Designing a nanobody against the acyl carrier protein of Paraburkholderia caballeronis

Some protein surfaces are greasy, others are charged, and the hard ones are both at once. The target here is such a case: the acyl carrier protein from the bacterium Paraburkholderia caballeronis, a member of the small protein family that ferries growing fatty acid chains between enzymes. The site mixes oily side chains with a crowd of acidic ones, so a binder has to bury grease without leaving the target's negative charges unanswered. The binding effects and structures below are all computed, and they could be wrong.

The target sequence is: MDAQSQPAPPLPQTVFDIVAMVLRCDAASLSSTTHLFNDLHVDSLNALEILIELEDAFAIEIGTDDAKKMQTLADVVALVTRMRAQPAQ

The binder is a nanobody of 117 residues, numbered straight along the chain. The starting design is: QVQLQESGGGLVQAGGSLRLSCKASGITLGNYRITWYRQAPGKERELVALIRPSGSPRTVDSVKGRFTISRDNVQNTVYLEMNNLKPEDTAVYYCNAYKRPSFPSYWGQGTQVTVSS

Co-folded model of the target and the binder:
Amino acid sequence: MDAQSQPAPPLPQTVFDIVAMVLRCDAASLSSTTHLFNDLHVDSLNALEILIELEDAFAIEIGTDDAKKMQTLADVVALVTRMRAQPAQ
Amino acid sequence: QVQLQESGGGLVQAGGSLRLSCKASGITLGNYRITWYRQAPGKERELVALIRPSGSPRTVDSVKGRFTISRDNVQNTVYLEMNNLKPEDTAVYYCNAYKRPSFPSYWGQGTQVTVSS
Repeated sequence: MDAQSQPAPPLPQTVFDIVAMVLRCDAASLSSTTHLFNDLHVDSLNALEILIELEDAFAIEIGTDDAKKMQTLADVVALVTRMRAQPAQ
Repeated sequence: QVQLQESGGGLVQAGGSLRLSCKASGITLGNYRITWYRQAPGKERELVALIRPSGSPRTVDSVKGRFTISRDNVQNTVYLEMNNLKPEDTAVYYCNAYKRPSFPSYWGQGTQVTVSS
């Protein structure tokens, strides 16, 4: 199953789905206040894997400085929303 | 059965170069995102470089300009060319083949890189 011809889920749900898929947890257990490091215990490896999956899913590039700011799932959603809205330059 | 085999590691002096290979059997590497990771003793494993099925590469900032990842689809092999090596590059290097979370991912057994000062 892939996303070639399906309507895209809302951006926050797509982010939660990606995080859940990388961490092998249930997306329904996630919320905007869920903390990547404190609640989900994401290490540096999983953080980069989530970042790479987000880049691929949304066709964006997330720099190291922006990645450091991702603390909660709300932060991740806000970052992706901002990066998609910006011109590629 | 799927196997990834790293090779090309060894002992090299600082400033030297090595080329690591990740050769696969049982899968076609061009269908996978291939990632090189490394892990030094007492440290967390870290991502070094990856190449996407499209051929689009990415390297982390600490090795940008020194390491280059590439793929040879005929040989079903991914390479990591490492130049200007530093002692802090000393680690076991692993390749990983990843497609999607719902698919199995595969790991090699690792190859040791040791950079002496």

On the target, Ile18, Met21, Val22, Leu45, Leu48, Leu51, Ile52 and Ile62 supply the grease, while Asp43, Glu49, Glu53, Glu55 and Asp56 supply the negative charge. The model could not place the starting design on this surface with any confidence, so its old contacts are unknown in the first designs below.

The first design changed three binder residues, one in each binding loop: arginine 33 to asparagine, arginine 58 to histidine and tyrosine 98 to histidine. Together, these edits were predicted to make binding weaker, so the starting design remained the running best. The new pose was unreliable too. Losing two arginines probably left less positive charge to offer an acidic site.

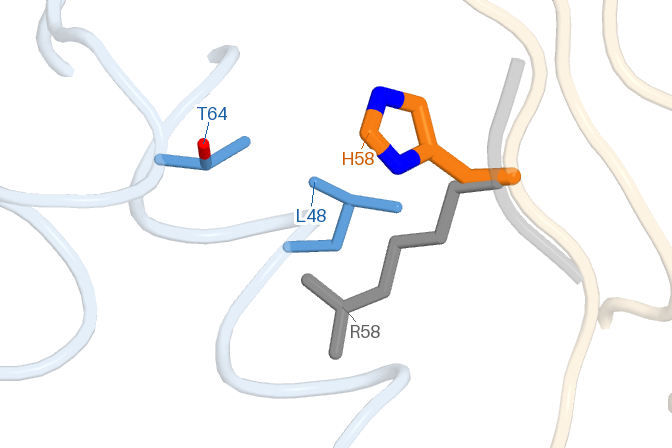
Close-up of arginine 58 to histidine, with the old side chain gray, the new one orange and the target's Leu48 and Thr64 blue, the old binder being laid onto the new pose. These views use one predicted model apiece and draw its polar contacts as dashes; a bond that most other predictions lack is treated as absent in the text.

The second design made two edits in the second binding loop: arginine 52 to glycine and arginine 58 to serine. Predicted affinity for the target worsened, and the starting design was kept. No trustworthy contacts emerged. Both replacements are small and uncharged, which again likely cost attraction to the acids.

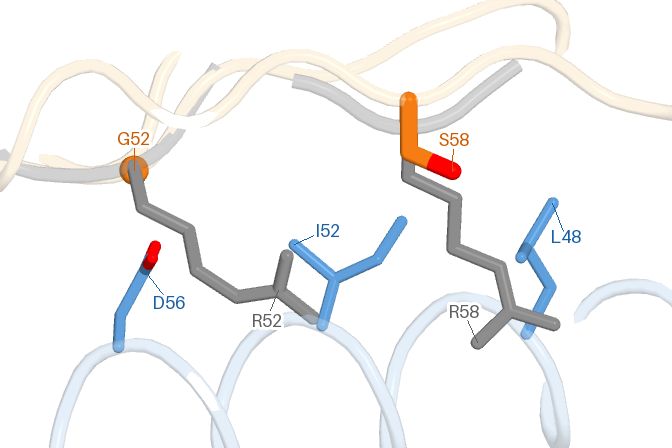
Close-up of arginine 58 to serine and arginine 52 to glycine, with the target's Leu48, Ile52 and Asp56, the old binder being laid onto the new pose.

Next came arginine 33 to lysine, leucine 50 to threonine and arginine 58 to phenylalanine. The trio was likely a setback, and the running best did not change. With the pose still unsettled, the contacts explain little. Lysine kept its positive charge, but threonine is more polar than leucine and phenylalanine carries no charge, so either could have hurt.

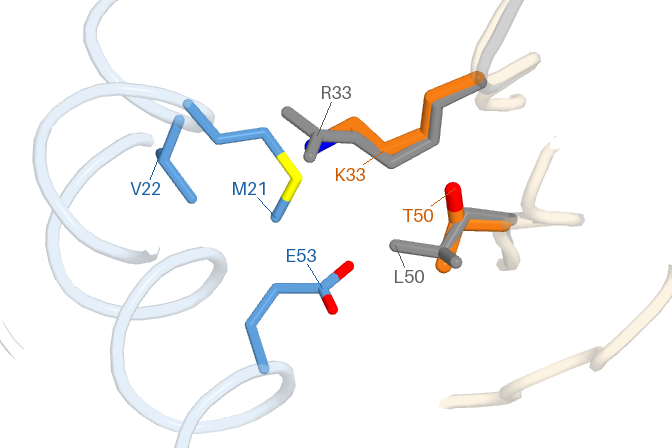
Close-up of arginine 33 to lysine and leucine 50 to threonine, with the target's Met21, Val22 and Glu53, the old binder being laid onto the new pose.

The fourth design paired arginine 52 to glutamine with tyrosine 98 to valine, in the second and third loops. The model suggested that the pair hinders recognition of the target, and the starting design stayed in front. Its pose was no clearer. Glutamine is polar but neutral, so the lost charge is a plausible cause.

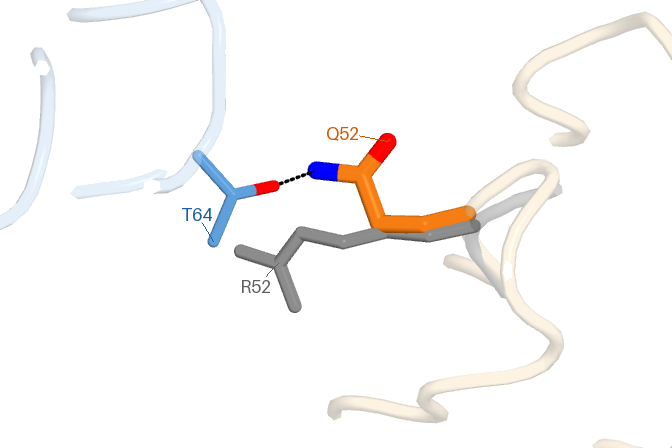
Close-up of arginine 52 to glutamine, with the target's Thr64, the old binder being laid onto the new pose.

The fifth design put glycine in place of two arginines, changing arginine 33 to glycine and arginine 52 to glycine. Its complex with the target was predicted to be looser than the running best's, so neither edit was carried forward. The model found no dependable pose. Two positive side chains had gone, with nothing in their place to meet the acids.

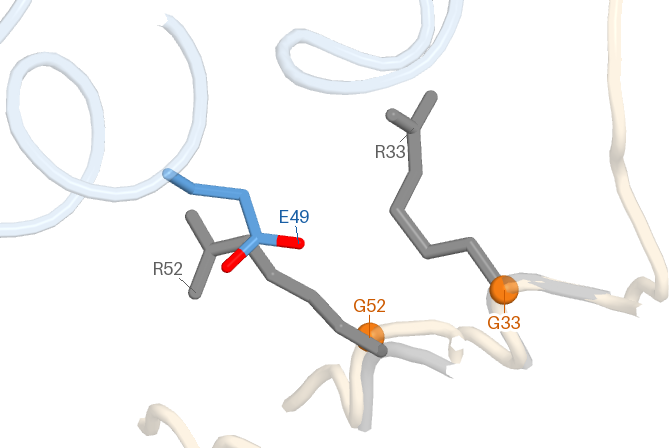
Close-up of arginine 33 to glycine and arginine 52 to glycine, with the target's Glu49, the old binder being laid onto the new pose.

The sixth design leaned greasy: arginine 33 to leucine, leucine 50 to valine and proline 101 to isoleucine. The predicted strength of binding shrank, and the starting design held its place. Contacts remained unresolved. Extra oiliness probably did not make up for the charge lost at position 33.

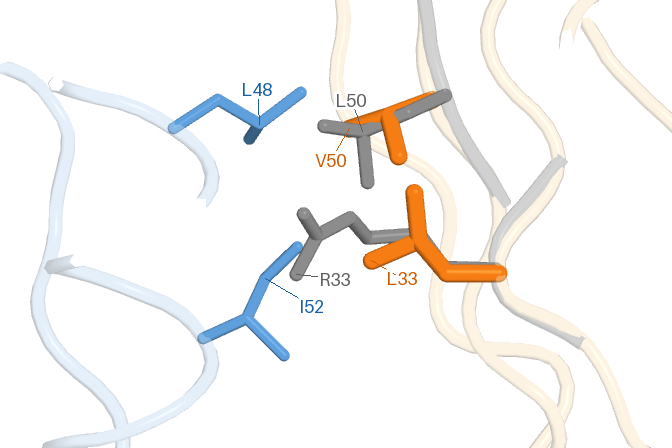
Close-up of arginine 33 to leucine and leucine 50 to valine, with the target's Leu48 and Ile52, the old binder being laid onto the new pose.

The seventh design left those positions alone and changed glycine 30 to serine, in the first loop, and proline 57 to threonine, in the second. Together the edits were predicted to make binding stronger, and this design became the running best. Neither new residue held a steady contact with the target, so the contacts do not explain the gain. The pose did become readable, though. The binder's Arg33 lay against the target's Ile52 and paired with Glu53 and Asp56, Arg52 formed salt bridges with Glu55 and Asp56, Leu50 sat on Ile52, and Pro101 met Met21.

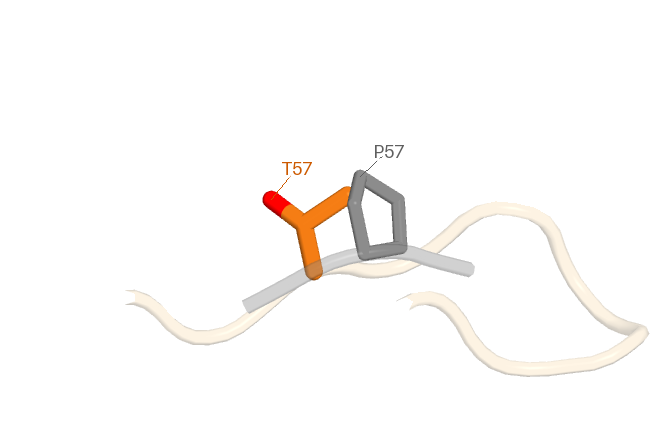
Close-up of proline 57 to threonine, with no target residue close enough to be drawn.

The eighth design, built on that new best, changed three of these contact residues: arginine 33 to lysine, arginine 52 to serine and proline 101 to isoleucine. Predicted affinity worsened by a wide margin, and the running best stood. The clear pose was lost. Serine has no charge to offer Glu55 and Asp56, which may account for much of the drop.

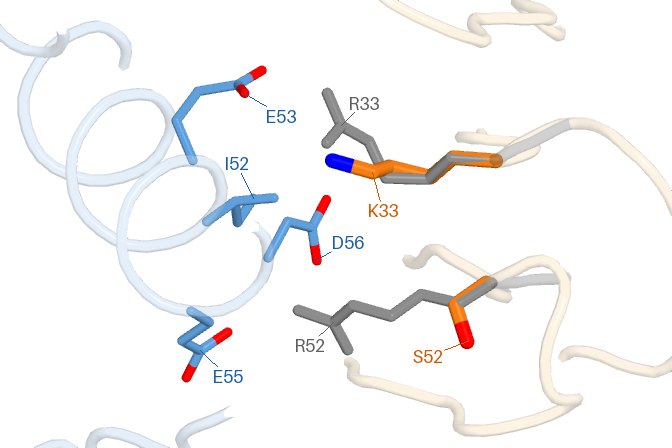
Close-up of arginine 33 to lysine and arginine 52 to serine, with the target's Ile52, Glu53, Glu55 and Asp56, the variant being laid onto the earlier design's pose.

The ninth design changed arginine 52 to lysine, giving up the arginine that paired with Glu55 and Asp56, and tyrosine 98 to leucine, where the tyrosine had only grazed Glu53. The pair was likely a severe setback, so the running best was retained. No confident contacts replaced the old ones. Lysine is also positive, so loss of charge cannot be the explanation at 52, and the contacts do not supply another.

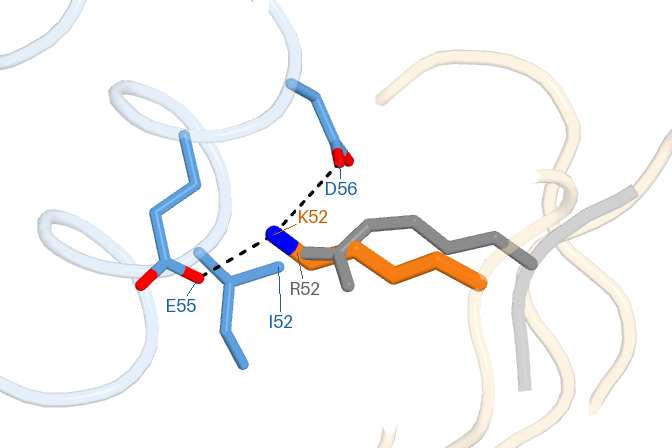
Close-up of arginine 52 to lysine, with the target's Ile52, Glu55 and Asp56.

The tenth design touched the same two places, with arginine 52 to glutamine and tyrosine 98 to aspartate. The model suggested that these edits badly hinder recognition of the target, and they were dropped. Again the pose dissolved. One edit removed a positive charge and the other added a negative one near the target's Glu53, both likely unwelcome beside so many acids.

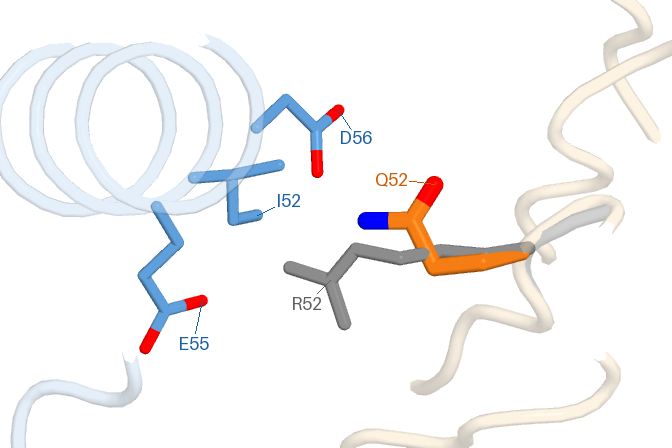
Close-up of arginine 52 to glutamine, with the target's Ile52, Glu55 and Asp56, the variant being laid onto the earlier design's pose.

The eleventh design changed leucine 50 to phenylalanine, at the spot resting on the target's Ile52, and tyrosine 98 to isoleucine, beside Glu53. The resulting complex was predicted to be much looser than the running best's, which therefore stayed. No reliable contacts survived. Phenylalanine is greasy but bulkier than leucine, so it may have fitted poorly.

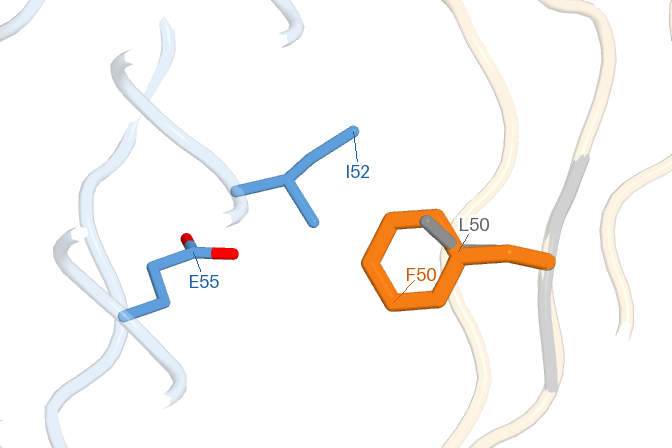
Close-up of leucine 50 to phenylalanine, with the target's Ile52 and Glu55, the variant being laid onto the earlier design's pose.

The twelfth design combined leucine 50 to alanine, tyrosine 98 to leucine and proline 101 to arginine. The old residues had met Ile52, Glu53 and Met21 in turn. The predicted strength of binding shrank, and the running best was unchanged. The model gave no firm pose. Alanine offers less grease than leucine, and arginine brings charge to a place where proline had met oily Met21.

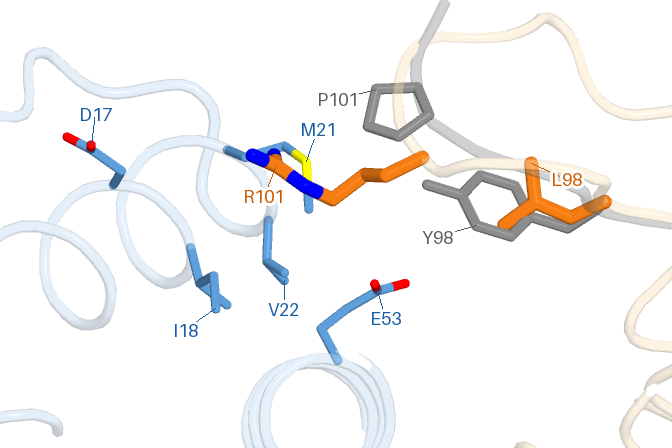
Close-up of proline 101 to arginine and tyrosine 98 to leucine, with the target's Asp17, Ile18, Met21, Val22 and Glu53, the variant being laid onto the earlier design's pose.

The thirteenth design changed leucine 50 to valine and arginine 52 to valine, altering both the contact with Ile52 and the salt bridges to Glu55 and Asp56. The two edits were predicted to make binding far weaker, and the running best carried on. No dependable contacts were left. Valine cannot answer an acid, so the change at 52 is a reasonable suspect.

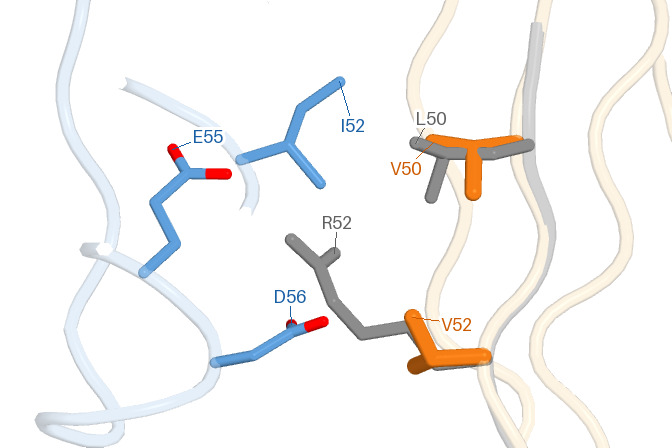
Close-up of arginine 52 to valine and leucine 50 to valine, with the target's Ile52, Glu55 and Asp56, the variant being laid onto the earlier design's pose.

The fourteenth design was gentler at one of those positions: leucine 50 to isoleucine, together with arginine 52 to glutamine. Predicted affinity again worsened greatly, leaving the running best in place. The pose was lost once more. Isoleucine matches leucine in size and greasiness, so the missing charge at 52 seems the likelier cause, though the pair was never separated.

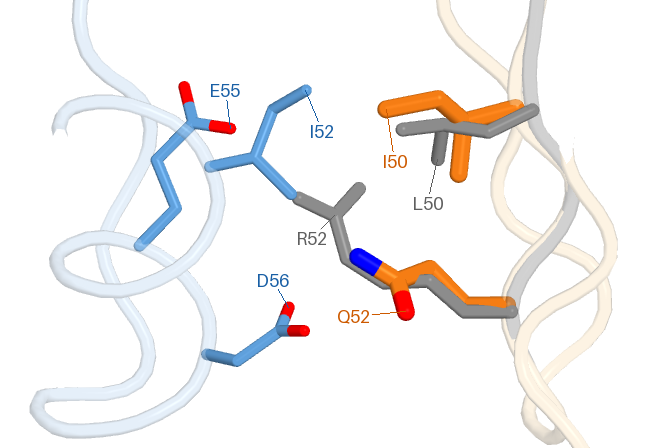
Close-up of arginine 52 to glutamine and leucine 50 to isoleucine, with the target's Ile52, Glu55 and Asp56, the variant being laid onto the earlier design's pose.

The fifteenth design worked in the third loop, changing tyrosine 98 to arginine, where the tyrosine had just brushed Glu53, and serine 102 to proline, where the serine had no lasting contact. The pair was likely an improvement, and it became the new running best. Arg98 now formed a salt bridge with the target's Glu53, a natural match of opposite charges, while Pro102 touched nothing steadily.

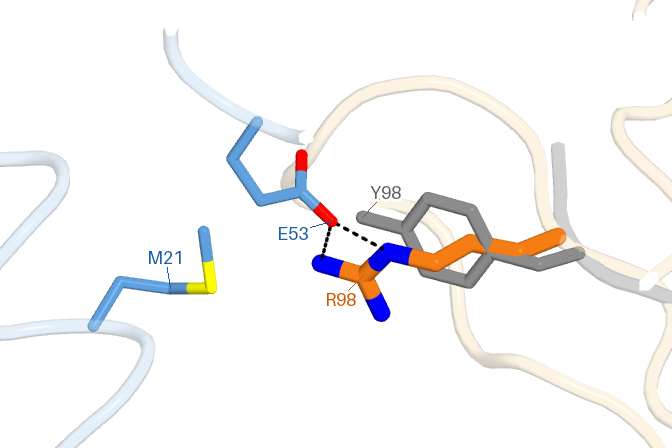
Close-up of tyrosine 98 to arginine, with the target's Met21 and Glu53.

The sixteenth design kept those edits and added proline 53 to alanine, proline 101 to leucine and proline 102 to threonine. Of the old residues, only Pro101 had a steady contact, against Met21. The model suggested that the three edits together enhance recognition of the target, and they were carried forward. Leu101 now reached Ile18, Met21 and Glu53, and Thr102 met Met21, while Ala53 made no lasting contact. Arg98 lost its salt bridge with Glu53. The wider greasy contact probably outweighed that loss.

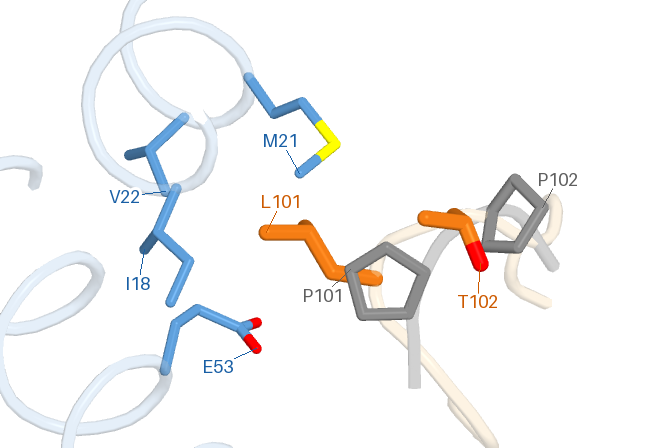
Close-up of proline 101 to leucine and proline 102 to threonine, with the target's Ile18, Met21, Val22 and Glu53.

That sixteenth design finished as the overall best, predicted to bind far better than the start, with moderate confidence in its interface. Its sequence is: QVQLQESGGGLVQAGGSLRLSCKASGITLSNYRITWYRQAPGKERELVALIRASGSTRTVDSVKGRFTISRDNVQNTVYLEMNNLKPEDTAVYYCNARKRLTFPSYWGQGTQVTVSS

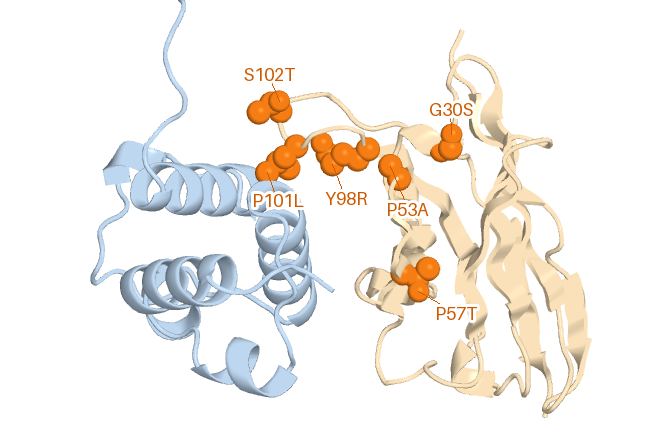
The whole final complex, with the target pale blue, the binder pale orange and the side chains that differ from the start shown as orange spheres.

What does this target want from a binder? The predictions favor arginine at binder positions 33, 52 and 58, facing the target's Glu53, Glu55 and Asp56. Every replacement tried there fell short, lysine included at 33 and 52, so positive charge alone may not be enough. In the final model, Arg58 also hydrogen-bonds to the backbone of Ile62. Position 50 favors leucine against Ile52, since smaller, bulkier and more polar substitutes all appeared in weaker designs. Position 101 suits a greasy side chain, with leucine in the best design, though isoleucine appeared only in losing combinations. Threonine at 102 adds a contact with Met21. Arginine at 98 looks helpful but not through its salt bridge alone, since that contact later vanished.

The framework contributes too: Tyr37 and Arg45 engage the target's Glu49, and Leu47 covers Leu48 and Ile52. The binder's Glu44 sits near the target's Asp43, an untested clash of like charges. The things to avoid are neutral residues in place of the key arginines and added negative charge near the acids. Every design combined at least two edits, so these lessons describe patterns, not proven effects of single residues.